A nanobody on the helices of nitrogen regulatory protein P-II

The target, P-II from Nitrosomonas sp.: MLSEPESLVSLKRIEIVIHEEWLDDLLNLFREADVQGYTVIKKVGGFGSTGERDQDDFIMEQYNDVILLVCEKDQAEKLVAMLHPKLKVFGGVCLVSDCQRVY

The starting nanobody: QVQLQESGGGLVQAGGSLRLSCAVSGSISSNSPLDWYRQAPGKQRELVASLFGRRIPIYADSVKGRFTITRDNAKNTVYLQMNSLKPEDTAVYYCHAFDFLAPASSSDYQYWGQGTQVTVSS

The site was mainly helical, spanning target residues E21 to V35 and D74 to F90, with hydrophobic side chains set among charged ones. The nanobody's CDR2 placed F52 against L26, L29, M82 and F90, and I58 against W22, V89 and F90. Its CDR3 laid F98 and F100 beside the target's K78 and M82. Salt bridges joined binder D35 to target K86 and binder R55 to target D24.

All structures and binding outcomes described here were computed, not measured. Numbering is sequential along each chain and follows no antibody scheme. Every change was made in the nanobody, and each mutant was compared with the working design, the best found up to that point.

The F52G+R54L mutant, altered in CDR2, was set against the starting design, and its predicted binding was far inferior. No reliable pose emerged. F52 had bridged the target's D25, L26 and L29 to M82, K86 and F90, whereas R54 only grazed D25 and N28. Removing the central aromatic ring was the likelier cause, although the changes were not separated.

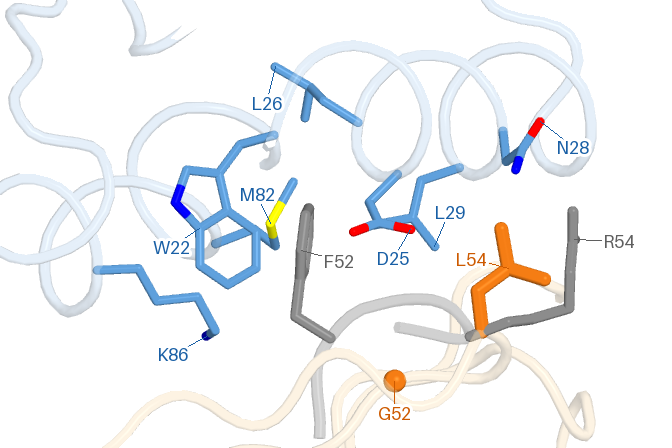
F52G+R54L laid onto the earlier pose near target L26, L29, M82 and K86, with old side chains gray, new ones orange and target residues blue. Dashes in these pictures mark polar contacts in a single prediction; a bond that most other predictions lack is treated as absent in the text.

Introduced into the starting design, I56L in CDR2 produced a large loss in predicted binding. The model could not place this mutant with confidence. I56 had made only glancing contact with the target's W22, so the contacts did not explain such a response to moving a side-chain branch.

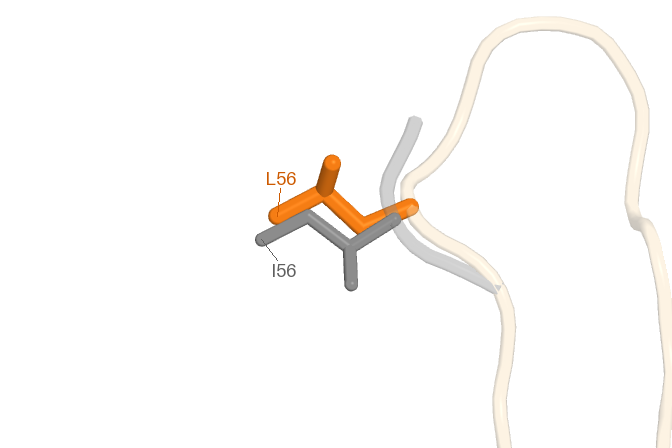
I56L laid onto the earlier pose, with no target residue close enough to be drawn.

P57L+S107G, applied to CDR2 and CDR3 respectively, yielded a binder predicted to be tighter. P57 had made no steady contact, but L57 packed against the target's W22, K86, V89 and F90, a largely nonpolar patch suited to leucine. Binder R55 shifted its packing from D25 to W22 and hydrogen-bonded to the E21 backbone, while binder I58 left F90 and P33 left L29. Position 107 had no steady contact before or after. The new packing plausibly drove the gain, but neither change was tested alone. Both entered the working design.

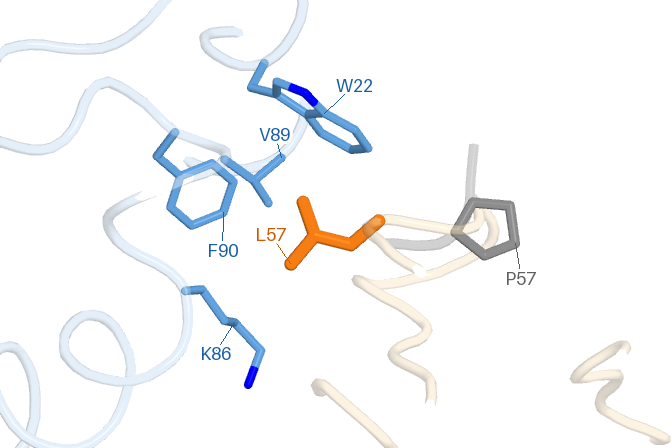
P57L beside target W22, K86, V89 and F90.

When L57R was compared with this new working design, its modelled binding proved far inferior, and no dependable pose was found. Arginine would have brought a positive charge to the target's W22, V89 and F90, close to the like-charged K86. That mismatch offered a reasonable explanation, and leucine stayed.

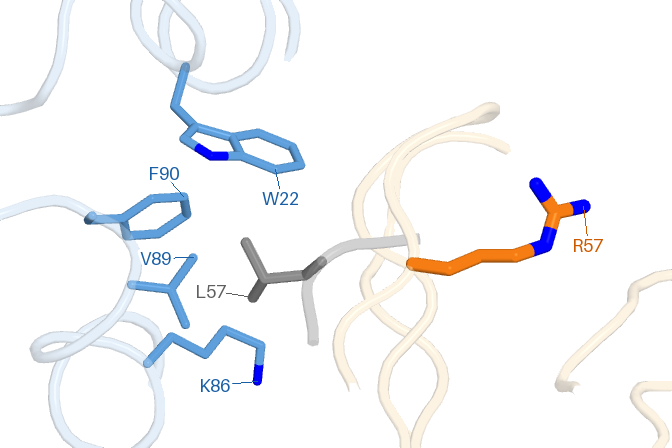
L57R laid onto the earlier pose near target W22, K86, V89 and F90.

Introduced again, now alongside L57 and G107, I56L produced a gain in predicted binding. Where isoleucine had brushed the target's W22, leucine packed on E21 and W22, and its backbone hydrogen-bonded to D25. Binder L47 gained contact with K86 and V89, and S50 with K86, while F52 left F90 and R55 gave up E21 and W22. Since the same change had been so costly earlier, its value apparently depended on its surroundings, perhaps on a loop reshaped by replacing the neighboring proline. L56 was carried forward.

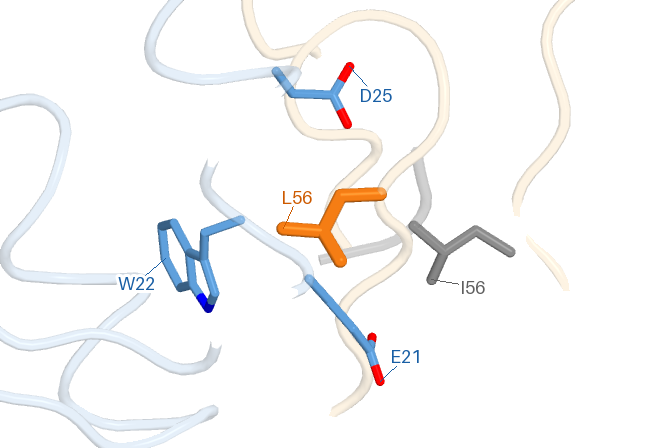
I56L beside target E21, W22 and D25, with the old binder laid onto the new pose.

G53L+A104R, in CDR2 and CDR3, gave a binder expected to be much looser. G53 had scarcely reached the target's D25, while L53 packed on D25, L26 and L29. A104 had rested against D74, Q75 and K78, while R104 kept Q75 and formed a salt bridge with E72. Despite these additions, binder L47 and S50 lost their packing on K86, and L47 also left V89. This mutant alone could not show which change was responsible.

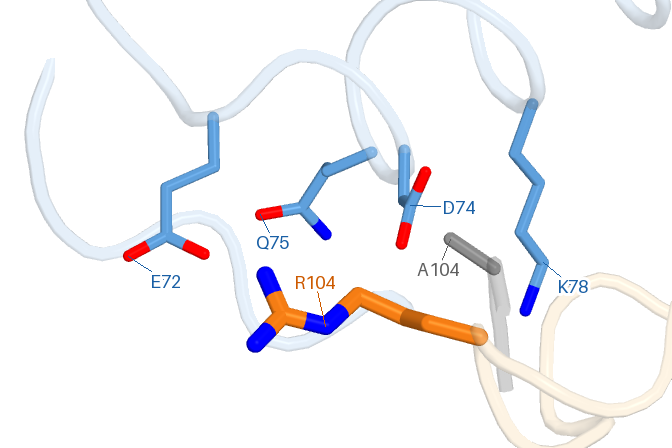
A104R among target E72, D74, Q75 and K78.

Set against the working design, Y59M+F100Q was far inferior in computed binding. It had no credible pose. Y59 in CDR2 had lain at the fringe of the target's V89, whereas F100 in CDR3 had packed among L29, F30, A33, V35, K78, L79 and M82. A polar amide seemed a poor substitute there, but with both residues changed the loss could not be assigned to it.

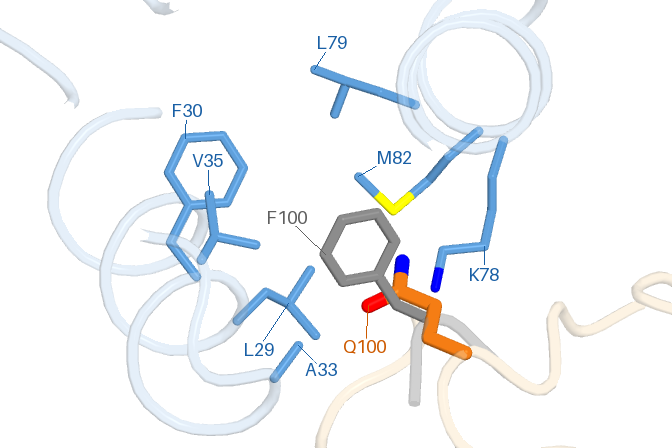
F100Q laid onto the earlier pose near target L29, F30, A33, V35, L79 and M82.

On its own, G53L produced a large loss in predicted binding. In place of glycine's slight contact with the target's D25, leucine reached D25, L26, L29 and F90, and binder L47 and S50 again lost their packing. G53L was thus sufficient for a loss without A104R. A bulky side chain beside F52 may have wedged the loop out of position or disfavored a backbone turn open to glycine.

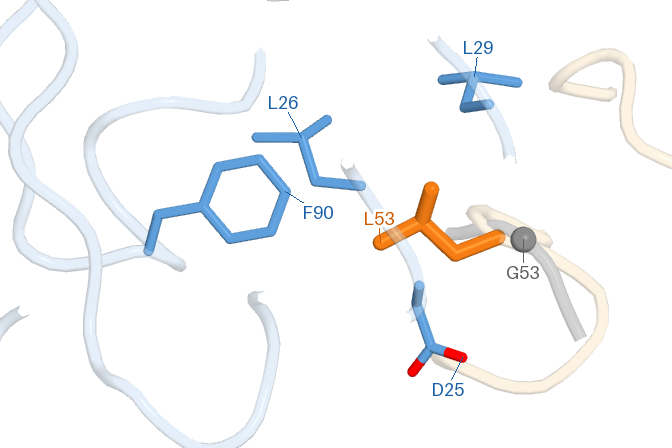
G53L beside target D25, L26, L29 and F90.

P33S, applied to CDR1, yielded a binder predicted to be about equivalent to the working design. Proline's packing on the target's M82 gave way to a serine hydrogen bond with K86. Around target E32, binder S29 and N31 lost hydrogen bonds, while N31 bonded to its backbone and R54 made new contact. Binder L47 also left V89. The exchanges seemed to cancel, and P33 was retained.

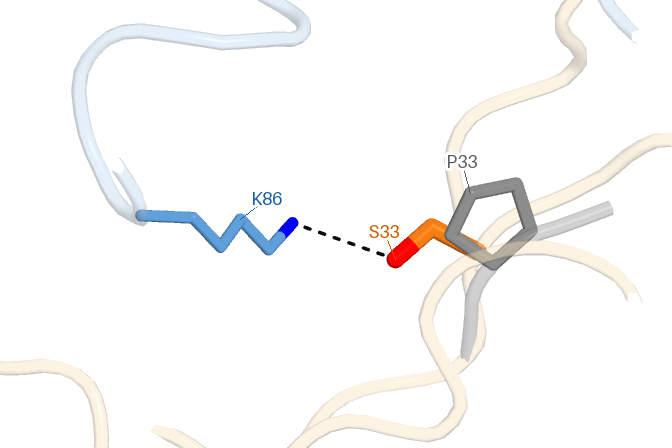
P33S beside target K86, with the old binder laid onto the new pose.

The R55L mutant of CDR2 was essentially indistinguishable from the working design in modelled binding. Leucine gave up the salt bridge to the target's D24 but kept the backbone hydrogen bond to D25. The ion pair apparently contributed little, as is common where water competes for both charges. R55 remained.

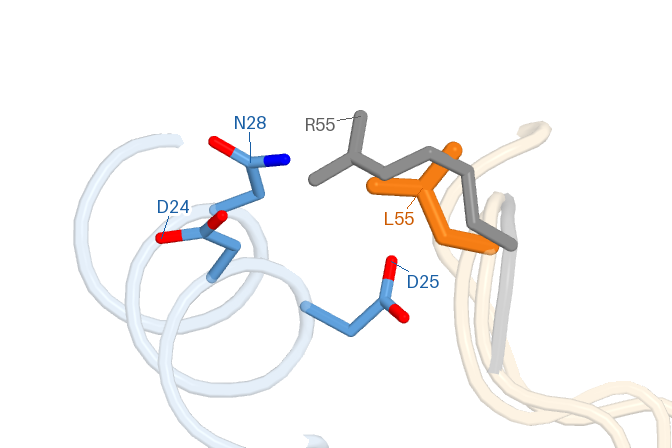
R55L near target D24, D25 and N28.

Placed in CDR3 of the working design, F98Y produced a large drop in computed binding. Tyrosine kept phenylalanine's packing on the target's K78, A81 and M82 and added a hydrogen bond to the K78 backbone, while binder A104 lost Q75. These contacts hardly accounted for so large an effect. Possibly the hydroxyl cost more to bury than its bond returned.

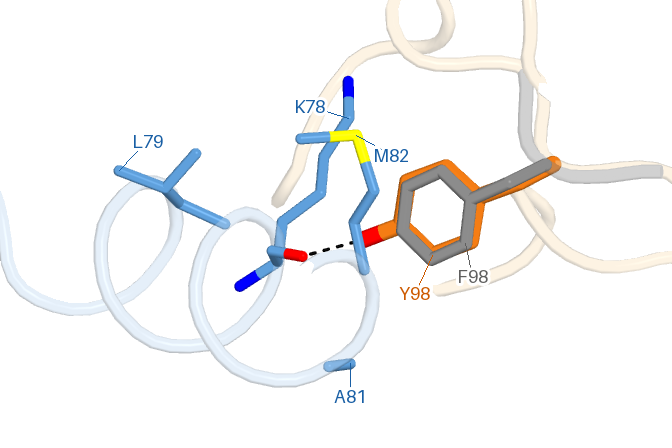
F98Y beside target K78, L79, A81 and M82.

I58W+S105A, in CDR2 and CDR3, yielded a much looser binder by prediction. I58 had packed on the target's W22, K86, V89 and F90. Tryptophan kept V89 and F90 and hydrogen-bonded to the V89 backbone, but lost W22 and K86. Binder L47 and S50 also left K86, and R54 lost its backbone bond to D25. Position 105 merely skimmed D74 either way, so an oversized indole was the more plausible cause, though it was not isolated.

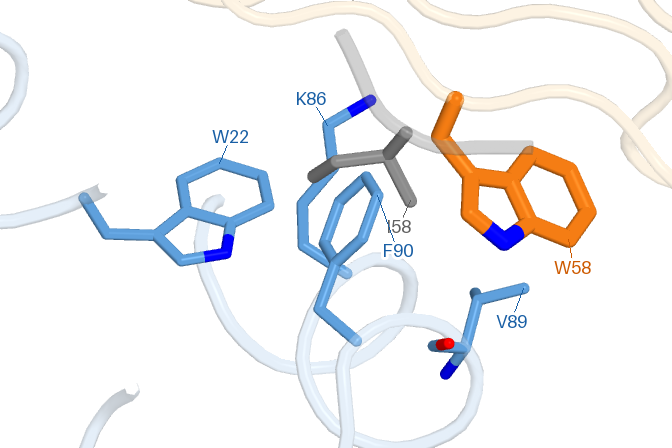
I58W beside target W22, K86, V89 and F90.

Compared with the working design, D35W+L56V was predicted to bind far more weakly. Its pose could not be established. Tryptophan removed the CDR1 salt bridge to the target's K86 and added bulk, while valine shortened the CDR2 side chain that had lain on E21 and W22. Either change, or both, could have been responsible.

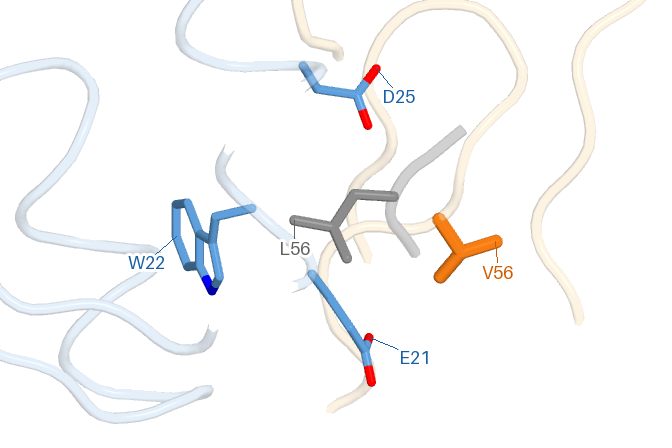
L56V laid onto the earlier pose near target E21, W22 and D25.

Introduced into CDR3, L101Y brought a large loss in expected binding. Leucine had packed on the target's E32 and A33, and tyrosine replaced that packing with a hydrogen bond to E32. Farther off, binder L47 lost K86 and R54 lost its backbone bond to D25. The polar contact was apparently poor compensation for a close aliphatic fit.

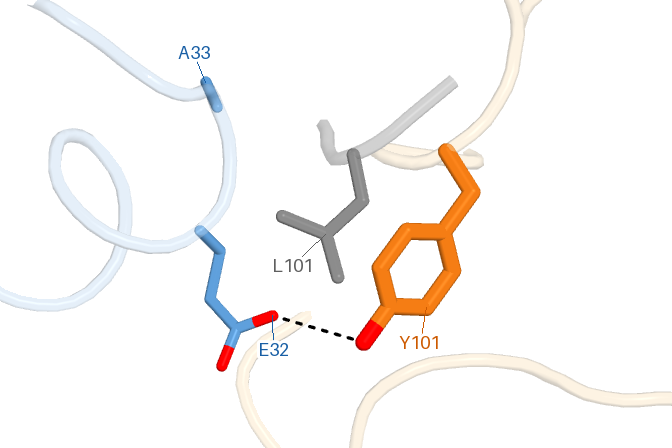
L101Y beside target E32 and A33.

G53Y, applied to CDR2, yielded a binder modelled as much looser. Unlike glycine, tyrosine spread across the target's D25, N28, L29 and E32 and hydrogen-bonded to E32, and binder L56 gained packing on D25. However, binder S50 left K86, R54 lost its backbone bond to D25, and R55 lost its salt bridge. As with leucine, bulk at this position seemed to win local contacts by disturbing those around it.

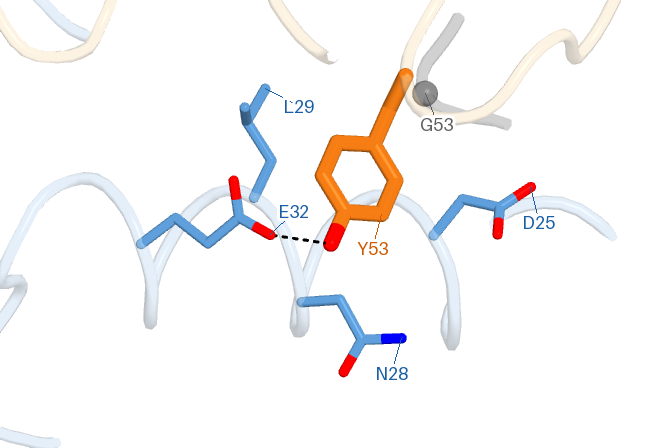
G53Y beside target D25, N28, L29 and E32.

The F100E mutant was set against the working design, and its predicted binding was about the same. Glutamate kept the backbone hydrogen bond to the target's K78 and the packing on L29, but shed the ring's other packing and pressed against the like-charged E32. Binder F52 also lost D25 and M82, and L56 lost its bond to D25. The contacts did not explain this tolerance, which cautioned against blaming the earlier Y59M+F100Q loss on the missing ring alone. F100 was kept.

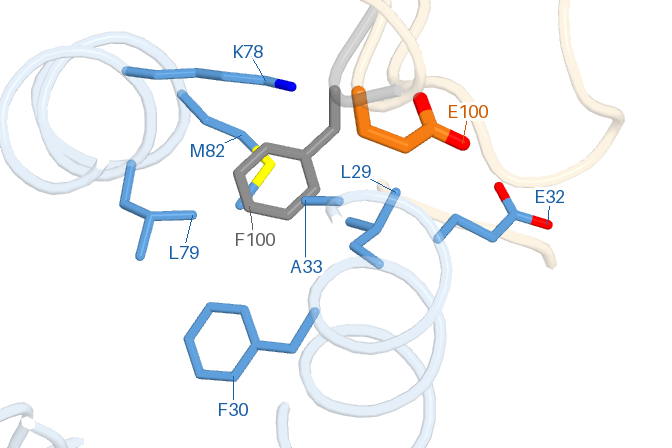
F100E among target L29, F30, E32, A33, K78, L79 and M82.

Introduced together into CDR3, F98S+S105G produced a large loss in predicted binding. No convincing pose was obtained. Serine was too small to replace the ring on the target's K78, A81 and M82, whereas S105 had only brushed D74. Together with F98Y, this suggested a need for a nonpolar side chain of phenylalanine's size, although a more flexible loop from G105 may have contributed.

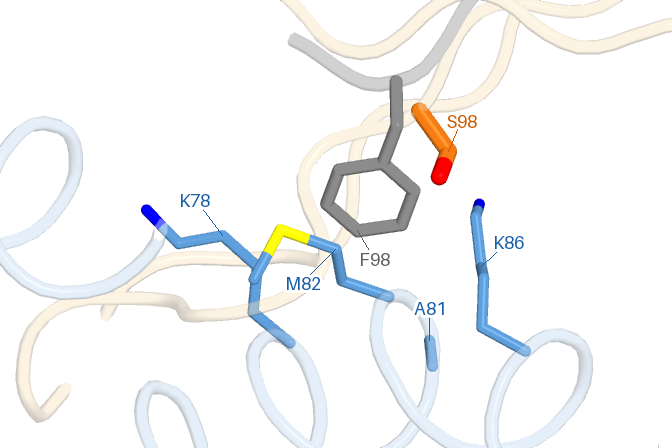
F98S laid onto the earlier pose near target K78, A81, M82 and K86.

The best design overall carried I56L+P57L+S107G. It was predicted to bind far better than the starting nanobody, and its interface was modelled with moderate confidence. In that model L56 and I58 flanked the target's W22, while L57 was no longer among the steady contacts, so its lasting role may have been to shape the loop.

Its sequence: QVQLQESGGGLVQAGGSLRLSCAVSGSISSNSPLDWYRQAPGKQRELVASLFGRRLLIYADSVKGRFTITRDNAKNTVYLQMNSLKPEDTAVYYCHAFDFLAPASSGDYQYWGQGTQVTVSS

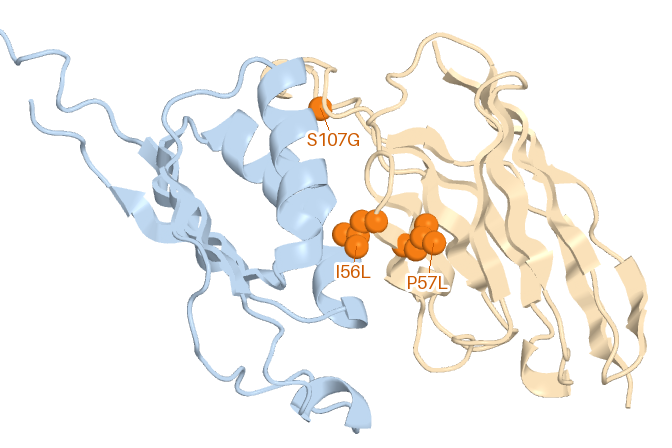
The final complex, with the target pale blue, the binder pale orange and side chains that differ from the start as orange spheres.

For this target, the predictions favored well-fitted nonpolar side chains across both helical stretches. Binder F52 covered target L26, L29 and M82, F98 lay on K78, A81 and M82, and L101 lay on E32 and A33. The patch around target W22, V89 and F90 suited aliphatic residues in CDR2: isoleucine at 58, leucine at 57, and leucine at 56 only once P57L+S107G was present. Binder D35 supplied a countercharge to target K86, although its importance, like that of F52 and I58, rested on paired changes. The R55 salt bridge, the P33 ring and even the extensively packed F100 ring could each be replaced with little predicted effect.

The predictions favored keeping glycine at binder position 53 and avoiding arginine at 57, tyrosine at 98 or 101, and probably tryptophan at 58. Added hydrogen bonds or packing were a poor guide to predicted affinity, especially when they came at the expense of the L47 and S50 contacts with target K86 or the CDR2 backbone bonds to target D25.